The starting design was a 94-residue helical minibinder that lay with its first and third helices against a 3CxxC-type domain-containing protein from Rotaria.

Target sequence, possibly one domain of the protein: MSFQSFKSTFDEILRQNPLPKKNTWKLQQLANMGYRSNQDWFEVLYRTRASYQCNHRHRWESSWSMILFLVRLDAKQGFGRVRMKRFGQRCNLCKDDDEYHLGFWSPDEVWFTVQRLLLHILLRCYEKRPDCDSIMKQYIIPINEVPQGRSDSGPHQRHCCEACANDRCQETFNKLTKKK

Starting binder sequence: MSEAEELKEFLIKLMKKYFKRLVKYYKKRNKKSNSKKEKKRRKKFKKILKSMFKRFKKIFKKLKKSNSKDDLYKYFDEFLNAIDDFQNKLLKIF

Predicted complex (target, then binder):
Amino acid sequence: MSFQSFKSTFDEILRQNPLPKKNTWKLQQLANMGYRSNQDWFEVLYRTRASYQCNHRHRWESSWSMILFLVRLDAKQGFGRVRMKRFGQRCNLCKDDDEYHLGFWSPDEVWFTVQRLLLHILLRCYEKRPDCDSIMKQYIIPINEVPQGRSDSGPHQRHCCEACANDRCQETFNKLTKKK
Amino acid sequence: MSEAEELKEFLIKLMKKYFKRLVKYYKKRNKKSNSKKEKKRRKKFKKILKSMFKRFKKIFKKLKKSNSKDDLYKYFDEFLNAIDDFQNKLLKIF
């Protein structure tokens, strides 16, 4: 359900929302964080919600589940690429090895994440500015459609956060870019 | 007008409109009865709203001072995250 859910949702949303030009777009997994985008790629970093489970069946939910997208449109070839890294989290209860467990994103969370990604593609790759009502309804979480009964996470725990370890936590990222 | 200034004006307009709609939507959800439960909810709502105003004010200030498109997109994403946080808090009291 993890990557394939994002990929199928990405393909569906692009089919439903024709881009200003007929360009092919492909969503791919980012193999490792050692890859640095150069001048042709831009980063989109989202704070999302996901649930986690460790190997000892401890479960938690987080509203600090970071997803990194690297985005590039090759306008000459008409080919766009998005490379996605879902950052994991360590279990706060386990004493032993510090595995970053991959989260589970609900279909609603996947849909809203991909819609926000499409908005960035439109704004940054095509300089298209949809009207405000369309943006609020389609590309960001609608006011009256947030799922009921969803558990909120506790405080952000930096030592458990893979995104923080890679300087891609929204909080850490803002401090680093501001200072230096 | 530069491309970055056009984007800034567009994003400010969008953020103000969304913020206004959010407040209006949840303000309508506060019943005006004098029951103890409703008074407690209105108190919680006012506290959350004050926190929302403070956080959005900071984001608007950063965005207005920005001179690059990269910073504008970063602060817009900060706004979207803030909206999500406050919607979750508001849903809990309704």

On the binder's first helix, F10, L14, Y18, L22 and Y25 followed a largely hydrophobic track that included the target's C132, I135, M136, I140 and I143. The third helix was more polar: its D70, D84 and D85 formed salt bridges with the target's R124, R49 and R47, respectively. All structures and outcomes here were computed, and none was confirmed by experiment. Each step altered the incumbent, the best design up to that point.

The binder was first modified through E3I, L7M and N81K, and its predicted affinity fell. Isoleucine gave up the salt bridge from binder E3 to target R129, methionine remained a marginal contact, and lysine lost the hydrogen bond from binder N81 to target Q170. The pose also shifted. The lost polar contacts may explain the decline, although no single substitution could be blamed.

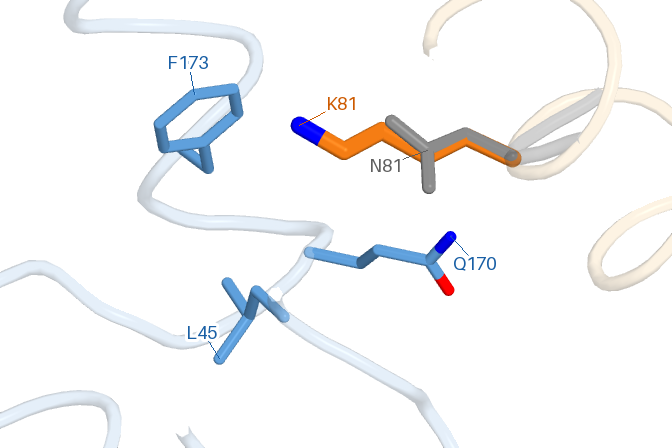
N81K near target L45, Q170 and F173, with the old binder laid onto the new pose, the old side chain gray, the new one orange and target residues blue. Each close-up shows one of several predicted models, with close polar atoms joined by dashes; the text follows the consensus of the predictions, so the two can differ.

A third-helix substitution, L91A, strengthened predicted binding and gave a new incumbent. Leucine had rested on target V146, whereas alanine lay against Q148 in the same loop. Farther away, binder F10 gained contact with target D131 and C132, and binder Y18 lost its hydrogen bond to the backbone of target I141. The shorter side chain may have let the helices settle differently.

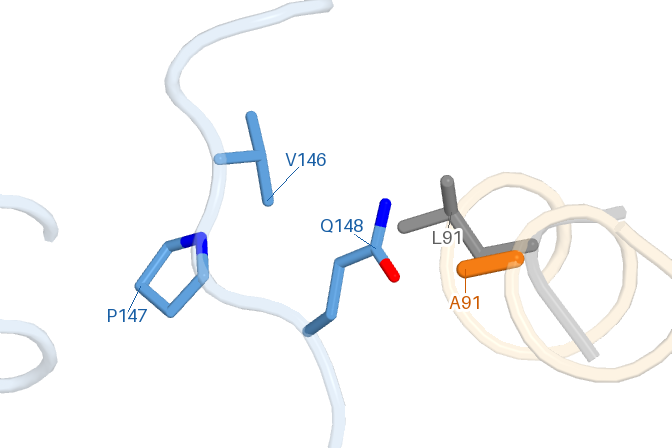
L91A beside target V146, P147 and Q148.

For K13S, K17N and Q87R together, the computed verdict was strongly unfavorable. The shortened side chains at binder positions 13 and 17 largely withdrew from target C132 and M136, and the salt bridge to target D133 disappeared. Binder R87 exchanged contact with target V146 for contact with I141 and a hydrogen bond to the E145 backbone, which did not rescue the combination.

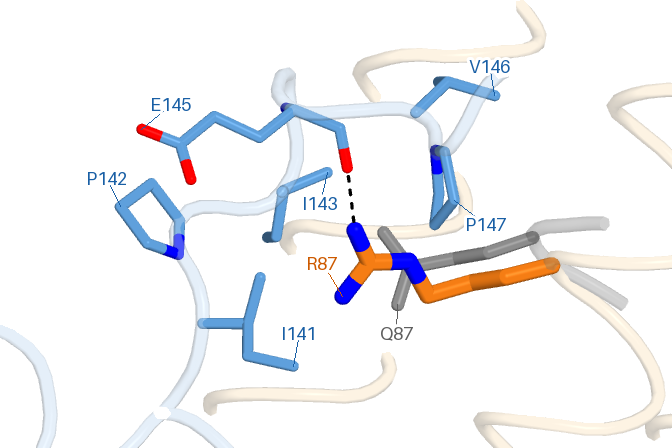
Q87R among target I141, P142, I143, E145, V146 and P147.

The predicted affinity conferred by F10E trailed far behind that of the incumbent. The phenylalanine ring had nestled among target L123, R129, D131, C132 and I135. Glutamate kept only R129, forming a salt bridge with it, and the pose moved. An ion pair was apparently a poor replacement for broad nonpolar coverage.

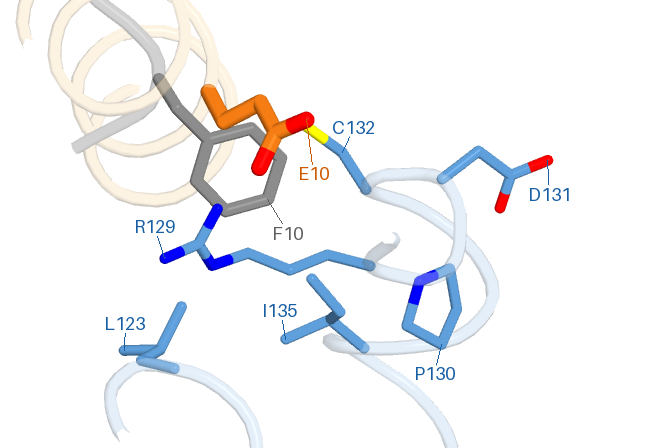
F10E with target L123, R129, P130, D131, C132 and I135.

When the binder underwent L11Y, the complex was predicted to form less readily. Tyrosine only grazed target L123, as leucine had, while the neighboring binder F10 lost contact with target D131 and C132. The larger ring may have disturbed the seating of the first helix without adding useful surface.

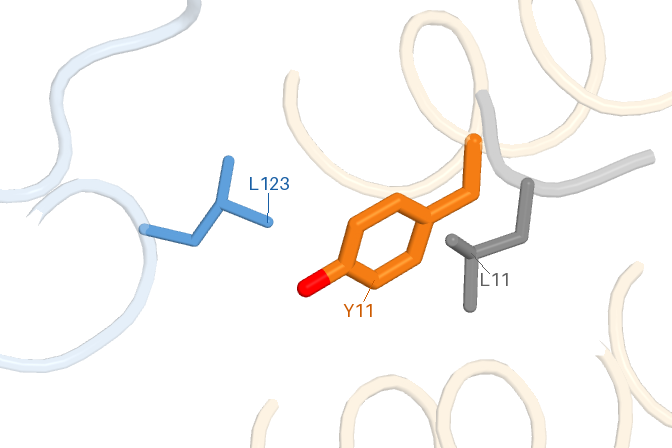
L11Y next to target L123.

The next modification came through N88F, and modelled affinity dropped. Asparagine had scarcely reached target R49 and R150, while phenylalanine leaned on R49 and D152. Elsewhere, binder F10 lost target D131 and C132, and binder F76 lost target L123. Setting a ring against charged residues seems to have cost better packing elsewhere.

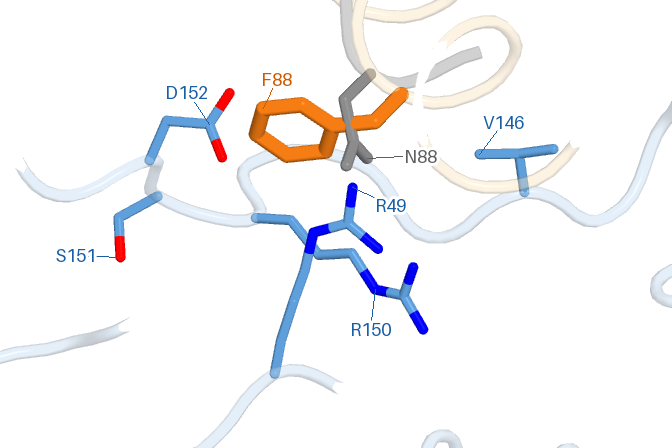
N88F near target R49, V146, R150, S151 and D152.

A truncation in the first helix, Y26A, strengthened predicted binding and joined L91A in the incumbent. Alanine surrendered most of the tyrosine's contact with target I143, but the pose shifted. Binder L11 now met target L123, binder Y18 hydrogen-bonded to the backbone of target D133, and binder F10 traded target D131 and I135 for P130. The benefit probably came from this reseating, since the local contact itself diminished.

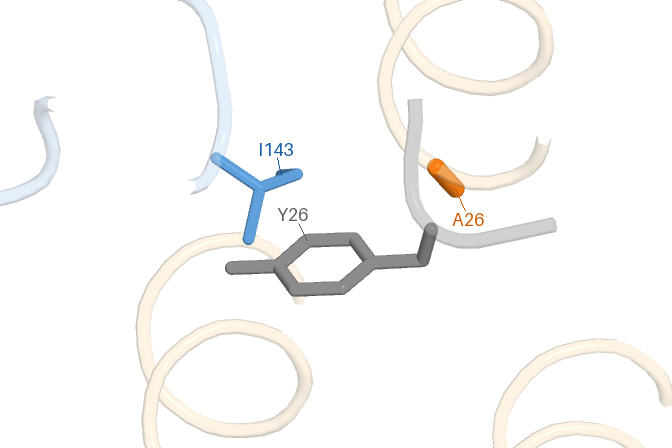
Y26A beside target I143.

For Y25Q, the computed binding verdict was neutral, and the incumbent stayed. Tyrosine had covered target I140, I141 and P142, which glutamine merely brushed. Binder D84 meanwhile switched its salt bridge from target R116 to R49. The ring's contact with this loop appeared dispensable, or was offset by the rearrangement.

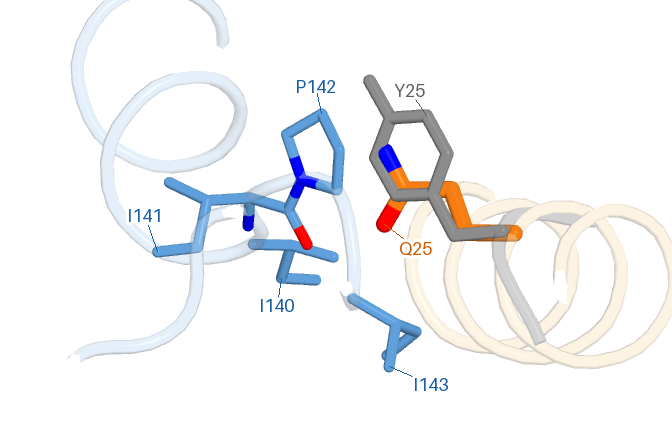
Y25Q along target I140, I141, P142 and I143.

The affinity expected from Y25N roughly equaled that of the incumbent, so tyrosine was again retained. Asparagine hydrogen-bonded to the backbone of target I141 and lay against P142 and I143, while binder R21 bonded to the backbone of target K137 and I140. A loop offers exposed peptide groups as well as side chains, which may explain why a small amide could stand in for a ring.

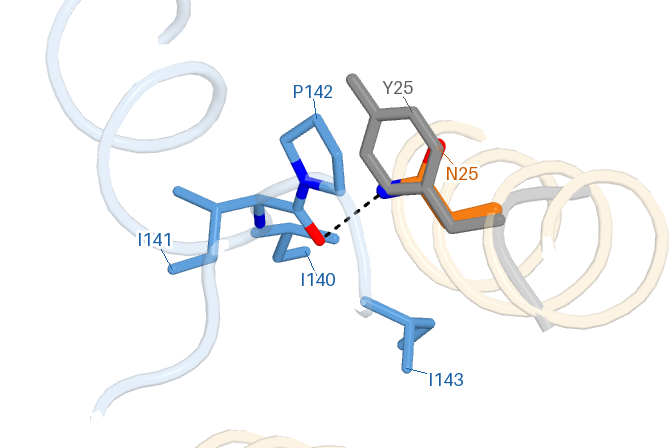
Y25N along target I140, I141, P142 and I143.

With Y18G, K27N and N81D, the complex was predicted to form more readily, and all three entered the incumbent. Aspartate at binder position 81 turned a hydrogen bond with target R116 into a salt bridge and also bonded to target Q170. Glycine relinquished most of the tyrosine's contacts with target D133, M136, K137 and I140, and binder position 27 had no lasting contact before or after. The new charge pair is a plausible cause, but its contribution was not isolated.

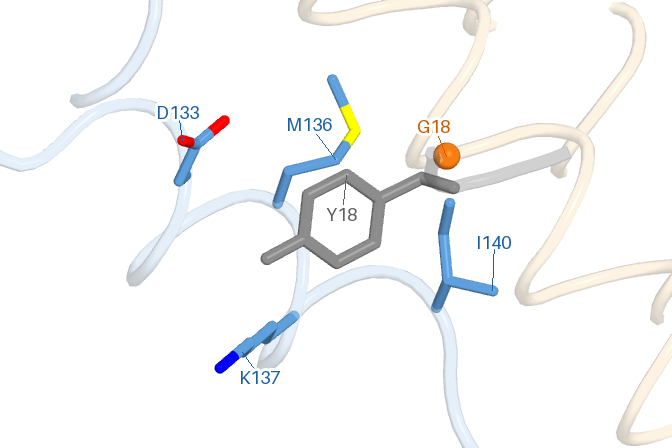
Y18G opposite target D133, M136, K137 and I140.

The binder was then altered through K32L, and its predicted affinity held steady. Neither side chain engaged the target persistently, so the loss of charge presumably mattered little. The substitution was not kept.

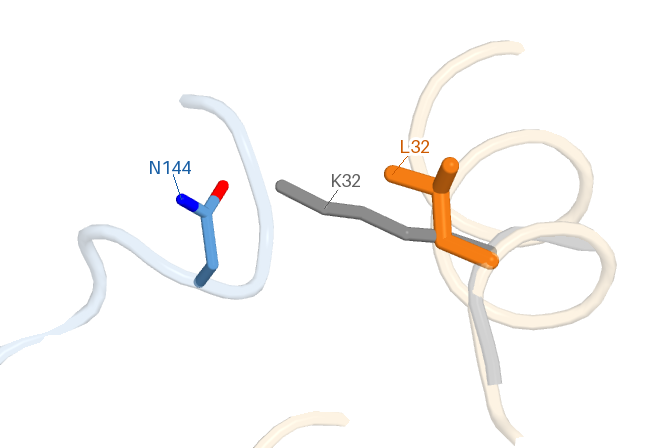
K32L with target N144.

A triple substitution, K32V, D84S and A91I, left modelled binding about as it was and was not adopted. Valine remained off the interface, while isoleucine reached target I143 as well as V146. Serine lost the aspartate's links to target R116 and Y139 but hydrogen-bonded to R49 and R150. This arginine-rich region seemed to offer alternative polar partners, though opposing effects may have cancelled.

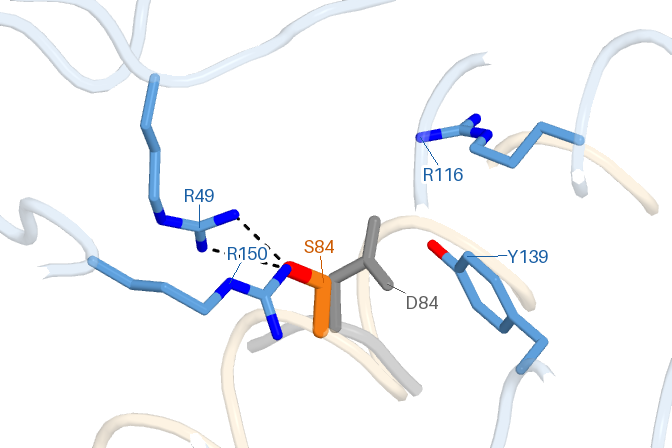
D84S among target R49, R116, Y139 and R150.

In the case of K17E, the predicted verdict was unfavorable. Lysine had made only glancing contact with target D133. Glutamate pressed against C132, D133 and M136, bringing its negative charge close to that of the aspartate. Repulsion probably outweighed the added contact.

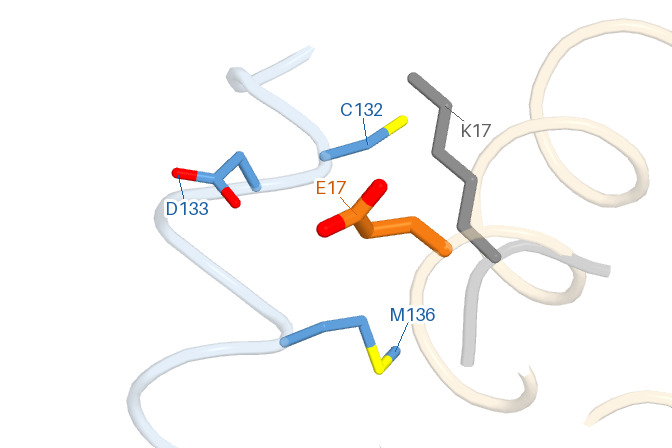
K17E facing target C132, D133 and M136.

The computed affinity conferred by E78R, Q87M and N88D fell far short of the incumbent's. Binder D88 formed salt bridges with target R49 and R150, but methionine lost the glutamine's hydrogen bond to the backbone of target I141, and binder R78 hardly reached target N174. The pose shifted, and binder L7, L11 and L14 all lost contacts. Local charge complementarity evidently did not guarantee a better overall fit.

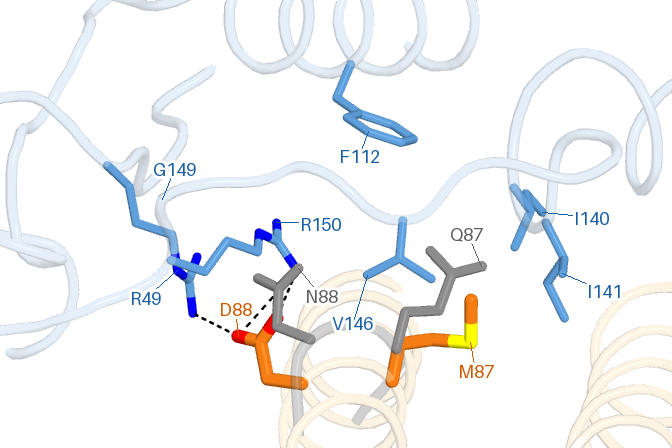
Q87M and N88D amid target residues including R49, I141, V146 and R150.

When the binder underwent Y25L, the complex was expected to form about as readily, and the incumbent stood. Leucine preserved contact with target I140, I141 and P142, though not I143. Together with the amide variants, this suggested that binder position 25 had no particular need for an aromatic ring.

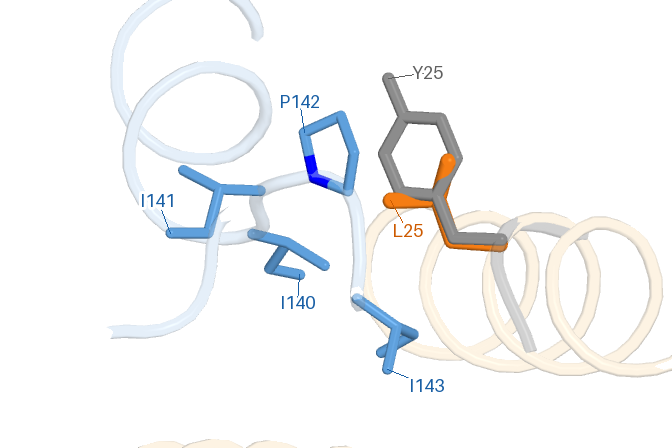
Y25L along target I140, I141, P142 and I143.

Modification through R29N, Y73E and D81H sent predicted affinity sharply down. Binder N29 retained contact with target I143, and binder E73 gained a salt bridge with target R124. Histidine, however, left target R116 and Q170 for R47 and D152, while binder D77 lost its hydrogen bond to target H120. Disruption of this polar network is a likely contributor, although the substitutions were not tested separately.

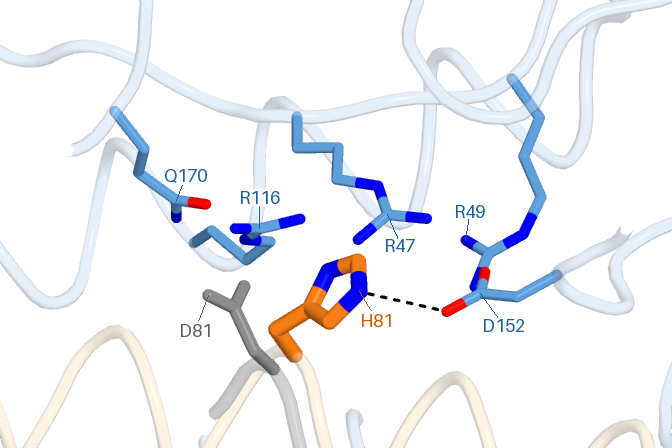
D81H among target R47, R49, R116, D152 and Q170.

A set of substitutions toward the binder's C-terminus, L80N, D81W and F94Y, greatly weakened predicted binding. Leucine had fitted among target R116, L119, M136 and Y139, of which asparagine kept only Y139. Tryptophan lay against target R47, M66 and Q170 but could not reproduce the salt bridge to R116, and binder position 94 stayed peripheral. Losing hydrophobic packing and an adjacent charge pair together probably accounted for much of the decline.

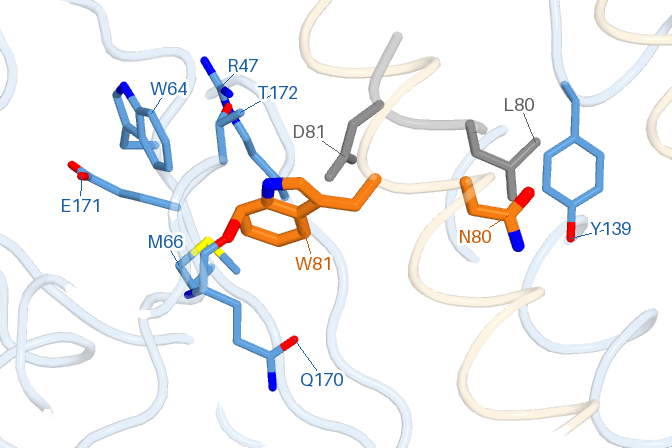
D81W and L80N amid target residues including R47, M66, Y139 and Q170.

The best design overall carried Y18G, Y26A, K27N, N81D and L91A. It was predicted to bind far better than the starting design, and its interface was modelled with confidence.

Final binder sequence: MSEAEELKEFLIKLMKKGFKRLVKYANKRNKKSNSKKEKKRRKKFKKILKSMFKRFKKIFKKLKKSNSKDDLYKYFDEFLDAIDDFQNKLAKIF

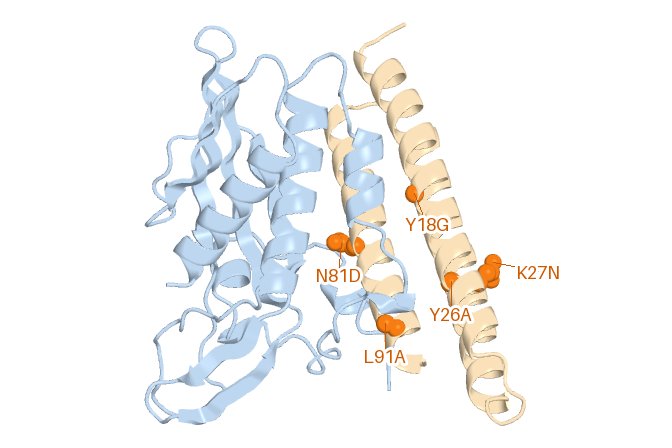
The whole final complex, with the target pale blue, the binder pale orange and the side chains that differ from the start as orange spheres.

The predictions favored a binder that covered the target's L119, L123, C132, M136, Y139 and I140 with nonpolar side chains, supplied here by F10, L11 and L14 on the first helix and F76, F79, L80 and I83 on the third. The most direct evidence supported phenylalanine over glutamate at position 10 and leucine over tyrosine at position 11. Beside this patch, the predictions favored acidic residues: binder D77, D81 and D84 converged on target R116 and hydrogen-bonded to H120, Q170 and Y139, respectively. Binder Q87 added a hydrogen bond to the target's backbone. Support for binder L80, D81 and Q87 came from combined substitutions, and D84 was replaceable in one such combination.

Along the target's I140 to Q148 stretch, bulk brought no consistent predicted advantage. Alanine was preferred to the original residues at binder positions 26 and 91, and position 25 accepted aromatic, aliphatic and amide side chains. The predictions argued against an acid at binder position 17 facing target D133, a phenylalanine at binder position 88, and new salt bridges gained at the expense of the central packing or the network around target R116.